Mutating a minibinder against an HNH domain-containing protein

The target, an HNH domain-containing protein from Chloroflexota, or possibly one domain of it: MSRKNELRNQLYERDGTKCHYCGIEEKDFVPIWGEFYGGKKRGPTLEVDRKDNRRGHEIENCVLACAVCNNAKSDRFAYDEFRRSGNVIREIWQQRKAKPSQS

The starting design, an 84-residue minibinder: SEELEDLISRLLVQVRVQARQEGKYSEEQIKEIEESFKKKLSKVYESDLSEDEKEDEMFDLYFKMVELIENYGGGKEFEYLLNN

Predicted structure:
């Protein structure tokens, strides 16, 4: 098993299967993203994100993030900045879950 | 290939985590889930598909397994679906 996979496995064991920023669960990617779901390659499951891009891949500096949050944060936001954006994205996902059905 | 073997190992951990966080499976059931998933992944690994097709199938199997884990809580129908 590669060192990258070891870190990923440790993060799953530590944090579970939800995005650190927006809280979307892996099992909800298809239902919540629906017609916008296009991630067959690197996006089908959570990705490793470094909180501080200037530091290495220490487990304390890493979280799991969905493709939406991982791509949006990239290297363009400080961690604390993107935490606020993640909260707004979380609210949007919660609204989608609340009204997908009329019954 | 080394990349597919790494993917198999990674997805097995993810299935274990998914099963544990549902909170309704014993450790014995989680082990059975892992073994069933491993057998399904091995069949894809051994197949004549291309590397990209194998990768796609393995992710498809993962999400099918996650759906099974979420929607069933053990019992005879779960065991049947798990083994077939």
């Amino acid at each position: 098993m590669s060192r990258k996979n070891e870190l990923r496995n440790q993060l799953y064991e530590r944090d579970g299967t939800k995005c650190h920023y927006c809280g979307i669960e892996e099992k909800d990617f298809v239902p919540i993203w629906g017609e916008f779901y296009g991630g067959k390659k690197r996006g089908p499951t959570l990705e490793v994100d470094r909180k501080d891009n200037r530091r290495g891949h220490e487990i304390e500096n890493c979280v799991l993030a969905c493709a939406v949050c991982n791509n949006a944060k990239s290297d363009r936001f400080a961690y604390d900045e993107f935490r606020r954006s993640g909260n707004v994205i979380r609210e949007i996902w919660q609204q989608r879950k609340a009204k997908p059905s009329q019954s | 290939s080394e990349e597919l073997e790494d993917l198999i190992s990674r997805l097995l951990v993810q299935v274990r985590v998914q099963a544990r966080q549902e909170g309704k499976y014993s450790e014995e059931q989680i082990k059975e889930i892992e073994e069933s998933f491993k057998k399904k992944l091995s069949k894809v690994y051994e197949s004549d598909l291309s590397e990209d097709e194998k990768e796609d199938e393995m992710f498809d199997l993962y999400f099918k397994m996650v759906e099974l884990i979420e929607n069933y809580g053990g019992g005879k129908e779960f065991e049947y679906l798990l083994n077939n």

The site on the target has a helical part, carrying Asn5, Arg8, Asn9, Tyr12 and Glu13, followed by a loop with Gly16 and Thr17. Nearby lie Glu26, Lys27 and the loop from Lys40 to Thr45. In the starting design, the binder's first helix lies mainly along the helical part, while its third helix meets the target's Glu26, Lys27 and Pro44. All structures and binding changes here come from computer prediction, and none was measured at the bench. Each variant is compared with the baseline, the best design up to that point.

The first variant, Q21N, ranks worse than the starting design. Gln21, on the binder's first helix, hydrogen bonds to the backbone of the target's Thr17. Asparagine offers the same amide on a side chain one carbon shorter, and it only grazes the target's Gly16, so the likely problem is reach. The binder's Val17 and Phe63 also lose their packing on the target's Thr17 and Pro44, respectively.

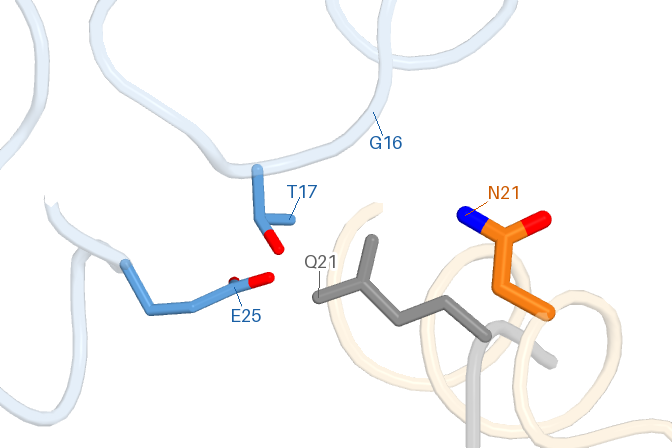
Q21N near the target's Gly16 and Thr17, with the old side chain gray, the new one orange and target residues blue. These views use one predicted model apiece and draw its polar contacts as dashes; a bond that most other predictions lack is treated as absent in the text.

Q14F and R16Q together send computed binding sharply down. In the baseline, the binder's Gln14 rests on the target's Tyr12, and its Arg16 forms a salt bridge with the target's Glu13. The variant has no reliable placement on the target. Either the bulky ring or the lost charge could be responsible.

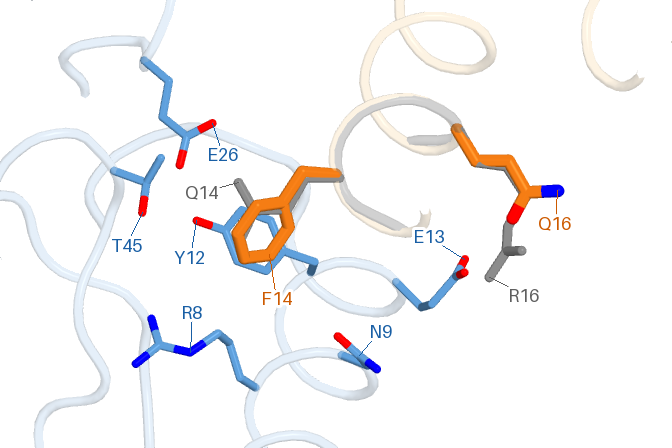
Q14F and R16Q laid onto the baseline pose, near the target's Tyr12 and Glu13.

For R10T with V13N, the predicted effect is strongly negative. The binder's Arg10 hydrogen bonds to the target's Thr45 and lies against its Arg8, despite their like charges, while the binder's Val13 sits on the target's Asn9. Threonine is much shorter than arginine, and asparagine makes a nonpolar contact polar. No dependable complex emerges, and the two effects cannot be separated.

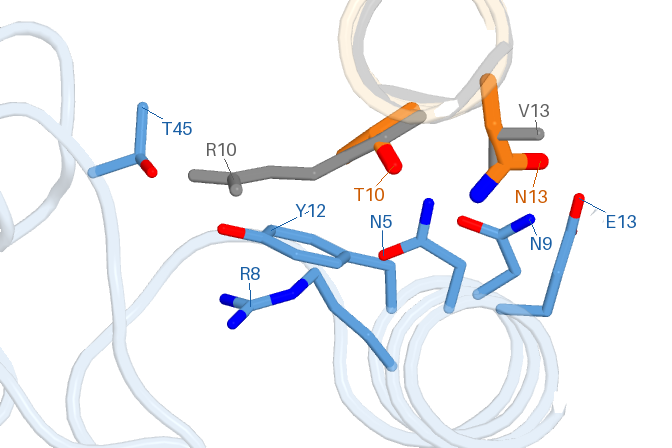
R10T and V13N laid onto the baseline pose, near the target's Arg8, Asn9 and Thr45.

Next comes Q14H with F63R, which ranks worse. Where Gln14 only packed on the target's Tyr12, histidine hydrogen bonds to Tyr12 and Glu26 and also lies against Thr17. On the third helix, however, Arg63 merely brushes the target's Gly43, whereas phenylalanine covered Pro44. The binder's Val17, Gln18 and Tyr62 lose contacts too. New hydrogen bonds need not mean a better interface overall.

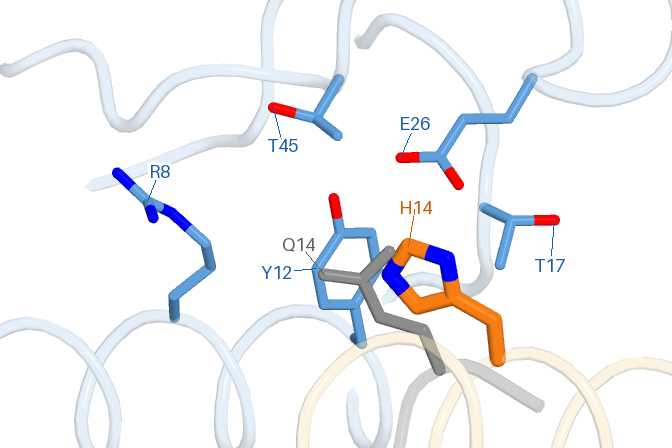
Q14H among the target's Tyr12, Thr17 and Glu26.

With Q14L and Q21V, computed binding goes up. Leu14 keeps the contact with the target's Tyr12 and extends it to Thr17, Glu26 and Pro44, suggesting that a branched nonpolar side chain suits this hollow. The binder's Arg10 gains a hydrogen bond to Tyr12, a salt bridge with Glu26 and packing on Pro44. Val21 gives up the hydrogen bond to Thr17 and makes no lasting contact, and the binder's Gln18, Tyr62 and Phe63 also lose contacts. Leucine is the more plausible source of the gain, though it is not tested alone. Both mutations enter the baseline.

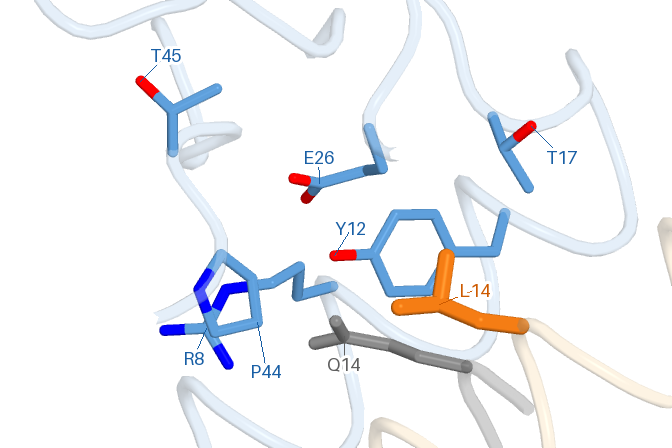
Q14L among the target's Tyr12, Thr17, Glu26 and Pro44.

R16E combined with E70R is expected to hurt badly. The binder's Arg16 pairs with the target's Glu13, and its Glu70, on the third helix, pairs with the target's Lys27. Each mutation reverses a charge, which would turn attraction into repulsion and may explain why the variant finds no settled position.

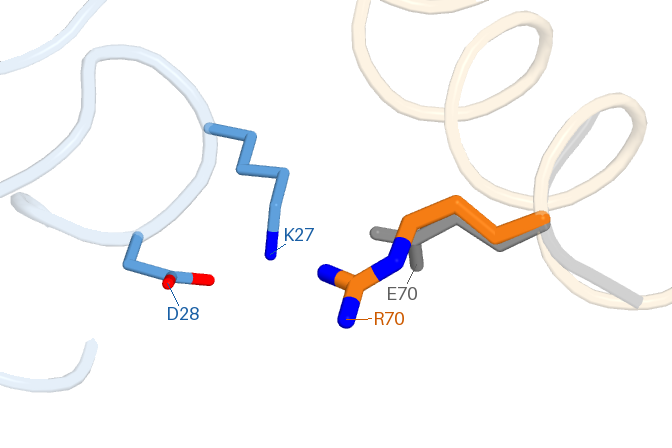
E70R laid onto the baseline pose, beside the target's Lys27 and Asp28.

R10N on its own ranks far worse. In this baseline, the binder's Arg10 forms salt bridges with the target's Glu26 and Glu47, hydrogen bonds to Tyr12 and the Leu46 backbone, and packs on Arg8, Tyr12 and Pro44. With asparagine, the predicted docking becomes unreliable. A short, neutral side chain presumably cannot span these partners or complement the acidic ones.

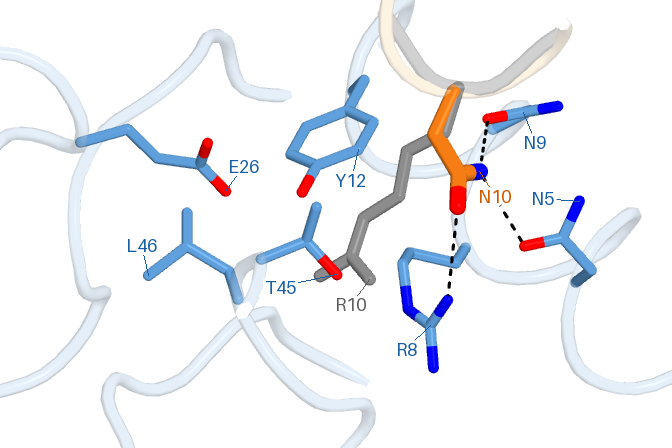
R10N near the target's Arg8, Tyr12, Glu26 and Leu46.

Computed binding drops steeply with L14M and R20Y. Methionine is nonpolar like the binder's Leu14, but is unbranched and more flexible, and may fit less well between the target's Tyr12 and Pro44. Tyrosine removes the salt bridge from the binder's Arg20 to the target's Glu13. Without a trustworthy structure, neither mutation can be singled out.

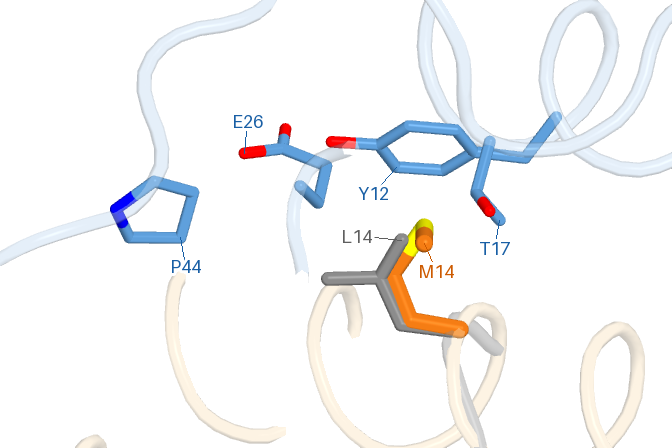
L14M laid onto the baseline pose, among the target's Tyr12, Thr17, Glu26 and Pro44.

V21Q with E70Y has a positive predicted effect. Restoring glutamine at binder position 21 replaces an idle valine with hydrogen bonds to the target's Thr17, including its backbone. Tyr70 loses the salt bridge that glutamate made with the target's Lys27 but still packs on it, as an aromatic ring can along a lysine's carbon chain. The binder's Gln18 regains Thr17, and its Phe63 meets the target's Phe36 and Pro44, while its Arg10 loses the Tyr12 hydrogen bond and its contacts with Glu26 and Pro44. Either mutation could supply the gain, and both are carried forward.

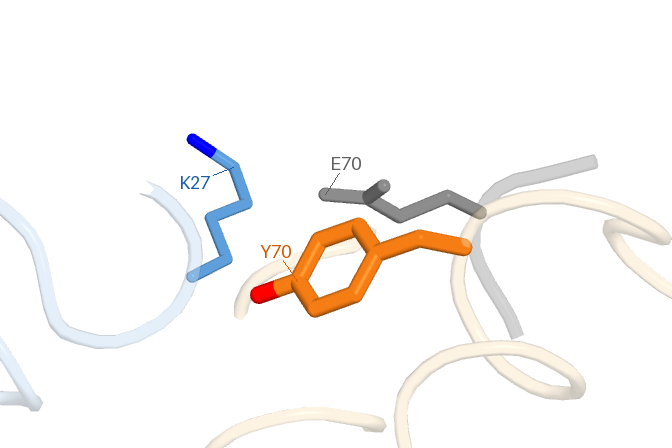
E70Y beside the target's Lys27.

The pairing of D6Q and Y62R ranks far worse. Asp6, early in the binder's first helix, hydrogen bonds to the target's Ser2 and Asn5 and packs on Met1 and Asn5. Tyr62, on the third helix, lies against the target's Glu26 and hydrogen bonds to it. Arginine might seem a good partner for that glutamate, yet no convincing complex forms. Losing the ring or the short acidic side chain could each matter.

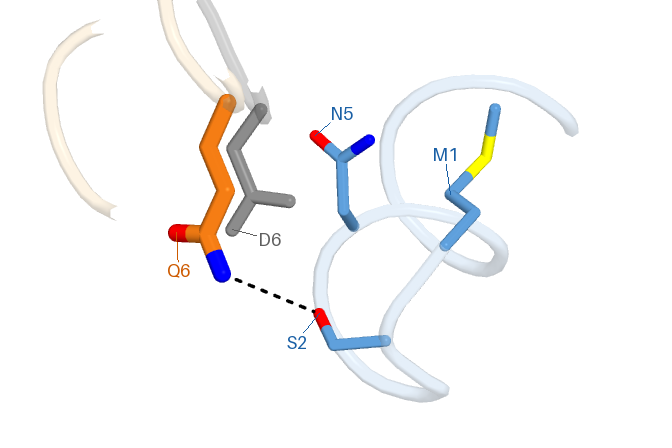
D6Q near the target's Met1, Ser2 and Asn5.

V17L and Q21L are expected to hurt a great deal. The binder's Val17 fits against the target's Tyr12, Glu13 and Gly16, where a larger leucine may be crowded. Leucine at position 21 cannot make glutamine's hydrogen bonds to the target's Thr17. The variant's placement is uncertain, but since an earlier baseline tolerated Val21, those lost bonds are probably not the whole explanation.

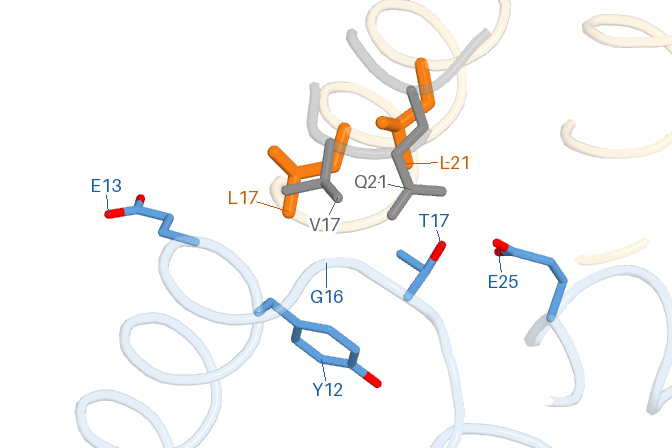
V17L and Q21L near the target's Tyr12, Glu13, Gly16 and Thr17.

R10N is now made on the updated baseline, and computed binding goes down, though less severely than before. Here the binder's Arg10 hydrogen bonds to the target's Asn5 and packs on Arg8 and Tyr12. Asn10 instead hydrogen bonds to the target's Asn9, and the binder's Gln18 gains a hydrogen bond to Thr17. The milder loss may reflect arginine having no Glu26 salt bridge to give up this time. The cost of a mutation depends on its background.

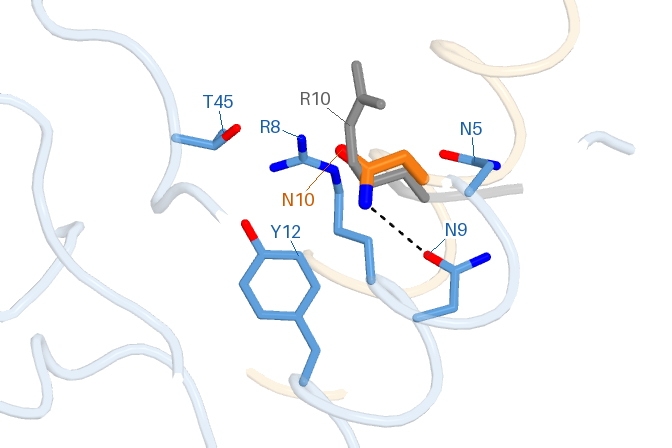
R10N near the target's Asn5, Arg8, Asn9 and Tyr12.

The predicted effect of R16E with F59S is heavily negative. Glu16 again sets an acid opposite the target's Glu13, and serine removes the ring with which the binder's Phe59 covers the target's Pro44. The variant cannot be placed with confidence. Every replacement of Arg16 so far accompanies a large loss, although always alongside another mutation.

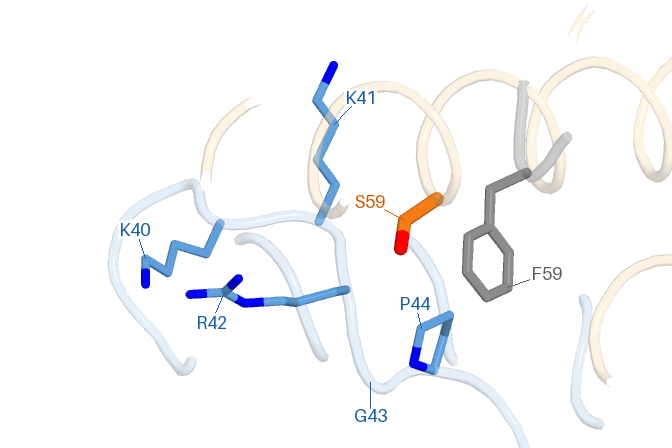
F59S beside the target's loop from Lys40 to Pro44.

L14F with D52E ranks far worse. Leu14 packs only on the target's Tyr12 in this baseline, while Phe14 also reaches Glu26, Pro44 and Thr45. On the third helix, Asp52 hardly meets the target's Lys41, whereas Glu52 forms a salt bridge with Lys40, as the binder's Asp56 now does too. Against these gains, the binder's Arg10 loses its packing on Tyr12, and its Phe63 leaves Pro44. The ring may disturb its neighbors, but the contacts do not explain so large a drop.

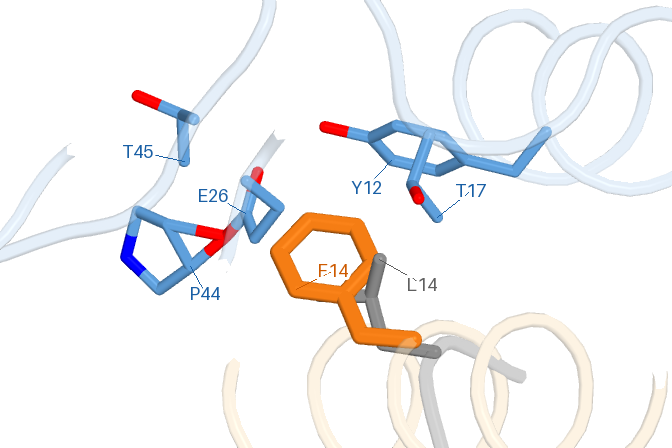
L14F among the target's Tyr12, Glu26, Pro44 and Thr45.

Y62W makes computed binding go up. The binder's Tyr62 touched the target only at Glu26. Tryptophan gives up the hydrogen bond there but packs across Glu26, Phe29, Gly43 and Pro44, so its broader ring probably fills this surface better. The binder's Arg10 recovers its Glu26 salt bridge and Pro44 contact and trades packing on Tyr12 for a hydrogen bond, while the binder's Phe63 leaves Phe36 and Pro44. This mutation is made alone, so the gain belongs to it, and it joins the baseline.

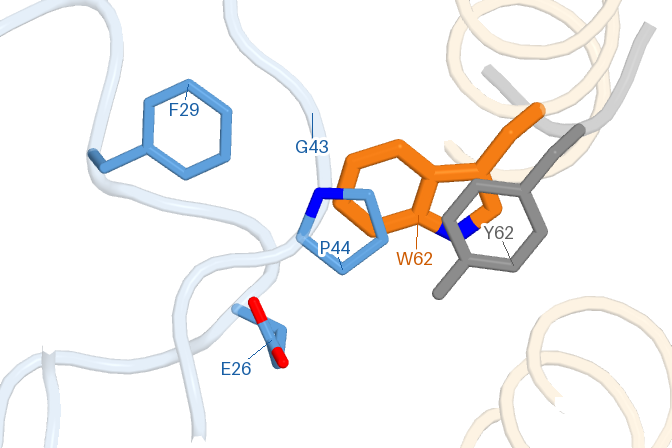
Y62W against the target's Glu26, Phe29, Gly43 and Pro44.

D6A together with V13Q is expected to hurt severely. Alanine lacks the side-chain oxygens that the binder's Asp6 offers the target's Ser2. Glutamine puts a longer, polar group where the binder's Val13 nestles against the target's Asn9, Tyr12 and Glu13. No credible arrangement results, and either change could be the cause.

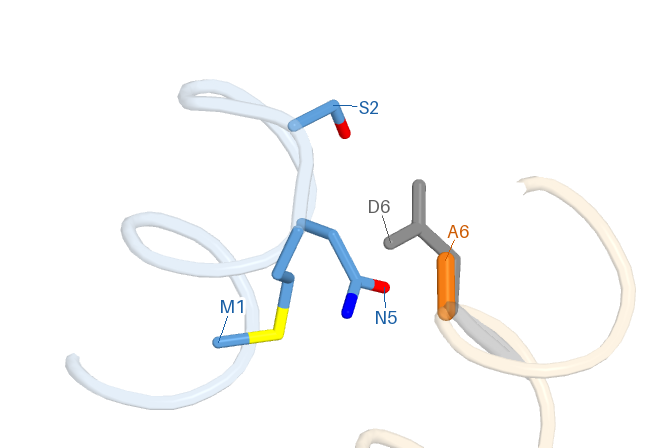
D6A laid onto the baseline pose, near the target's Met1, Ser2 and Asn5.

With L14E alone, computed binding falls a long way. The binder's Leu14 sits among the target's Tyr12, Thr17, Glu26 and Pro44, and with glutamate the complex is no longer well defined. A partly buried negative charge next to Glu26 would be costly, which may be why the similarly sized but neutral glutamine of the starting design was tolerated.

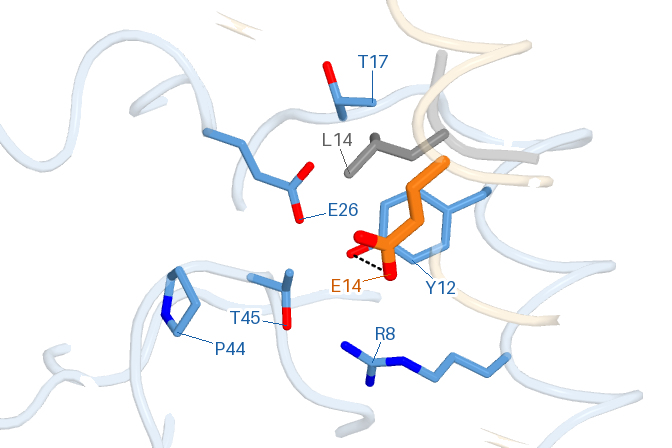
L14E among the target's Tyr12, Thr17, Glu26 and Pro44.

R10V with F59M ranks far worse. Valine cannot reproduce the links from the binder's Arg10 to the target's Tyr12, Glu26, Leu46 and Glu47. Methionine replaces the flat ring of the binder's Phe59, which lies along the target's loop from Lys41 to Pro44. No reliable docking remains. The other results at position 10 suggest that losing arginine could be enough, leaving the effect of methionine unknown.

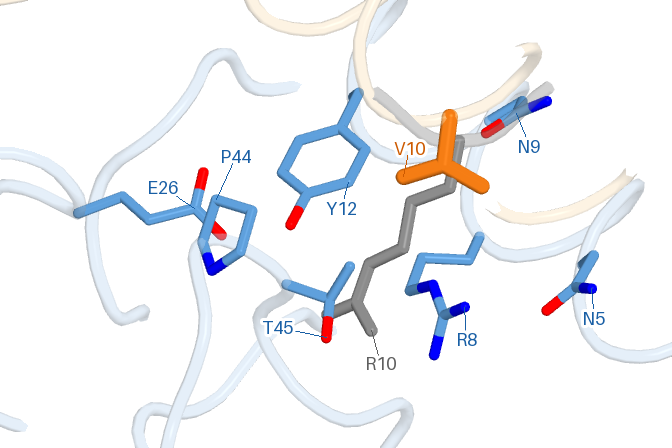
R10V near the target's Arg8, Tyr12, Glu26 and Pro44.

The best design overall is the baseline reached with Y62W: SEELEDLISRLLVLVRVQARQEGKYSEEQIKEIEESFKKKLSKVYESDLSEDEKEDEMFDLWFKMVELIYNYGGGKEFEYLLNN

It differs from the start by Q14L, Y62W and E70Y, with position 21 back to glutamine. It ranks far better than the starting design, and its interface is predicted with confidence.

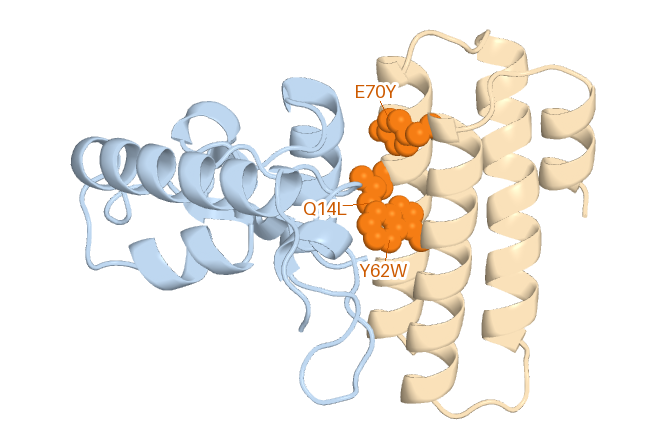
The whole final complex, with the target pale blue, the binder pale orange and side chains that differ from the start as orange spheres.

On the binder's first helix, the predictions favor a long, positive arginine at position 10, reaching the target's Tyr12, Glu26 and Glu47, and a leucine at 14 between Tyr12 and Pro44. Glutamine at 21 has the length to hydrogen bond to the target's Thr17. With evidence only from paired mutations, they also favor keeping Asp6 by the target's Ser2, compact valines at 13 and 17, and arginines at 16 and 20 facing the target's Glu13.

On the third helix, the predictions favor aromatic side chains, most clearly tryptophan at 62 over the target's Phe29 and Pro44. In the final model, the binder's Phe59 lines the target's Lys41 to Pro44 loop, its Phe63 meets Phe29, Val30 and Lys41, and its Tyr70 rests on Lys27. The binder's Glu55 and Asp60 pair with the target's Lys40 and Lys41, though neither was varied. The predictions argue against shortening Arg10 or Gln21 and against an acid at 14. More tentatively, they disfavor phenylalanine at 14, larger or polar replacements for Val13 and Val17, and charges that match the target residue opposite.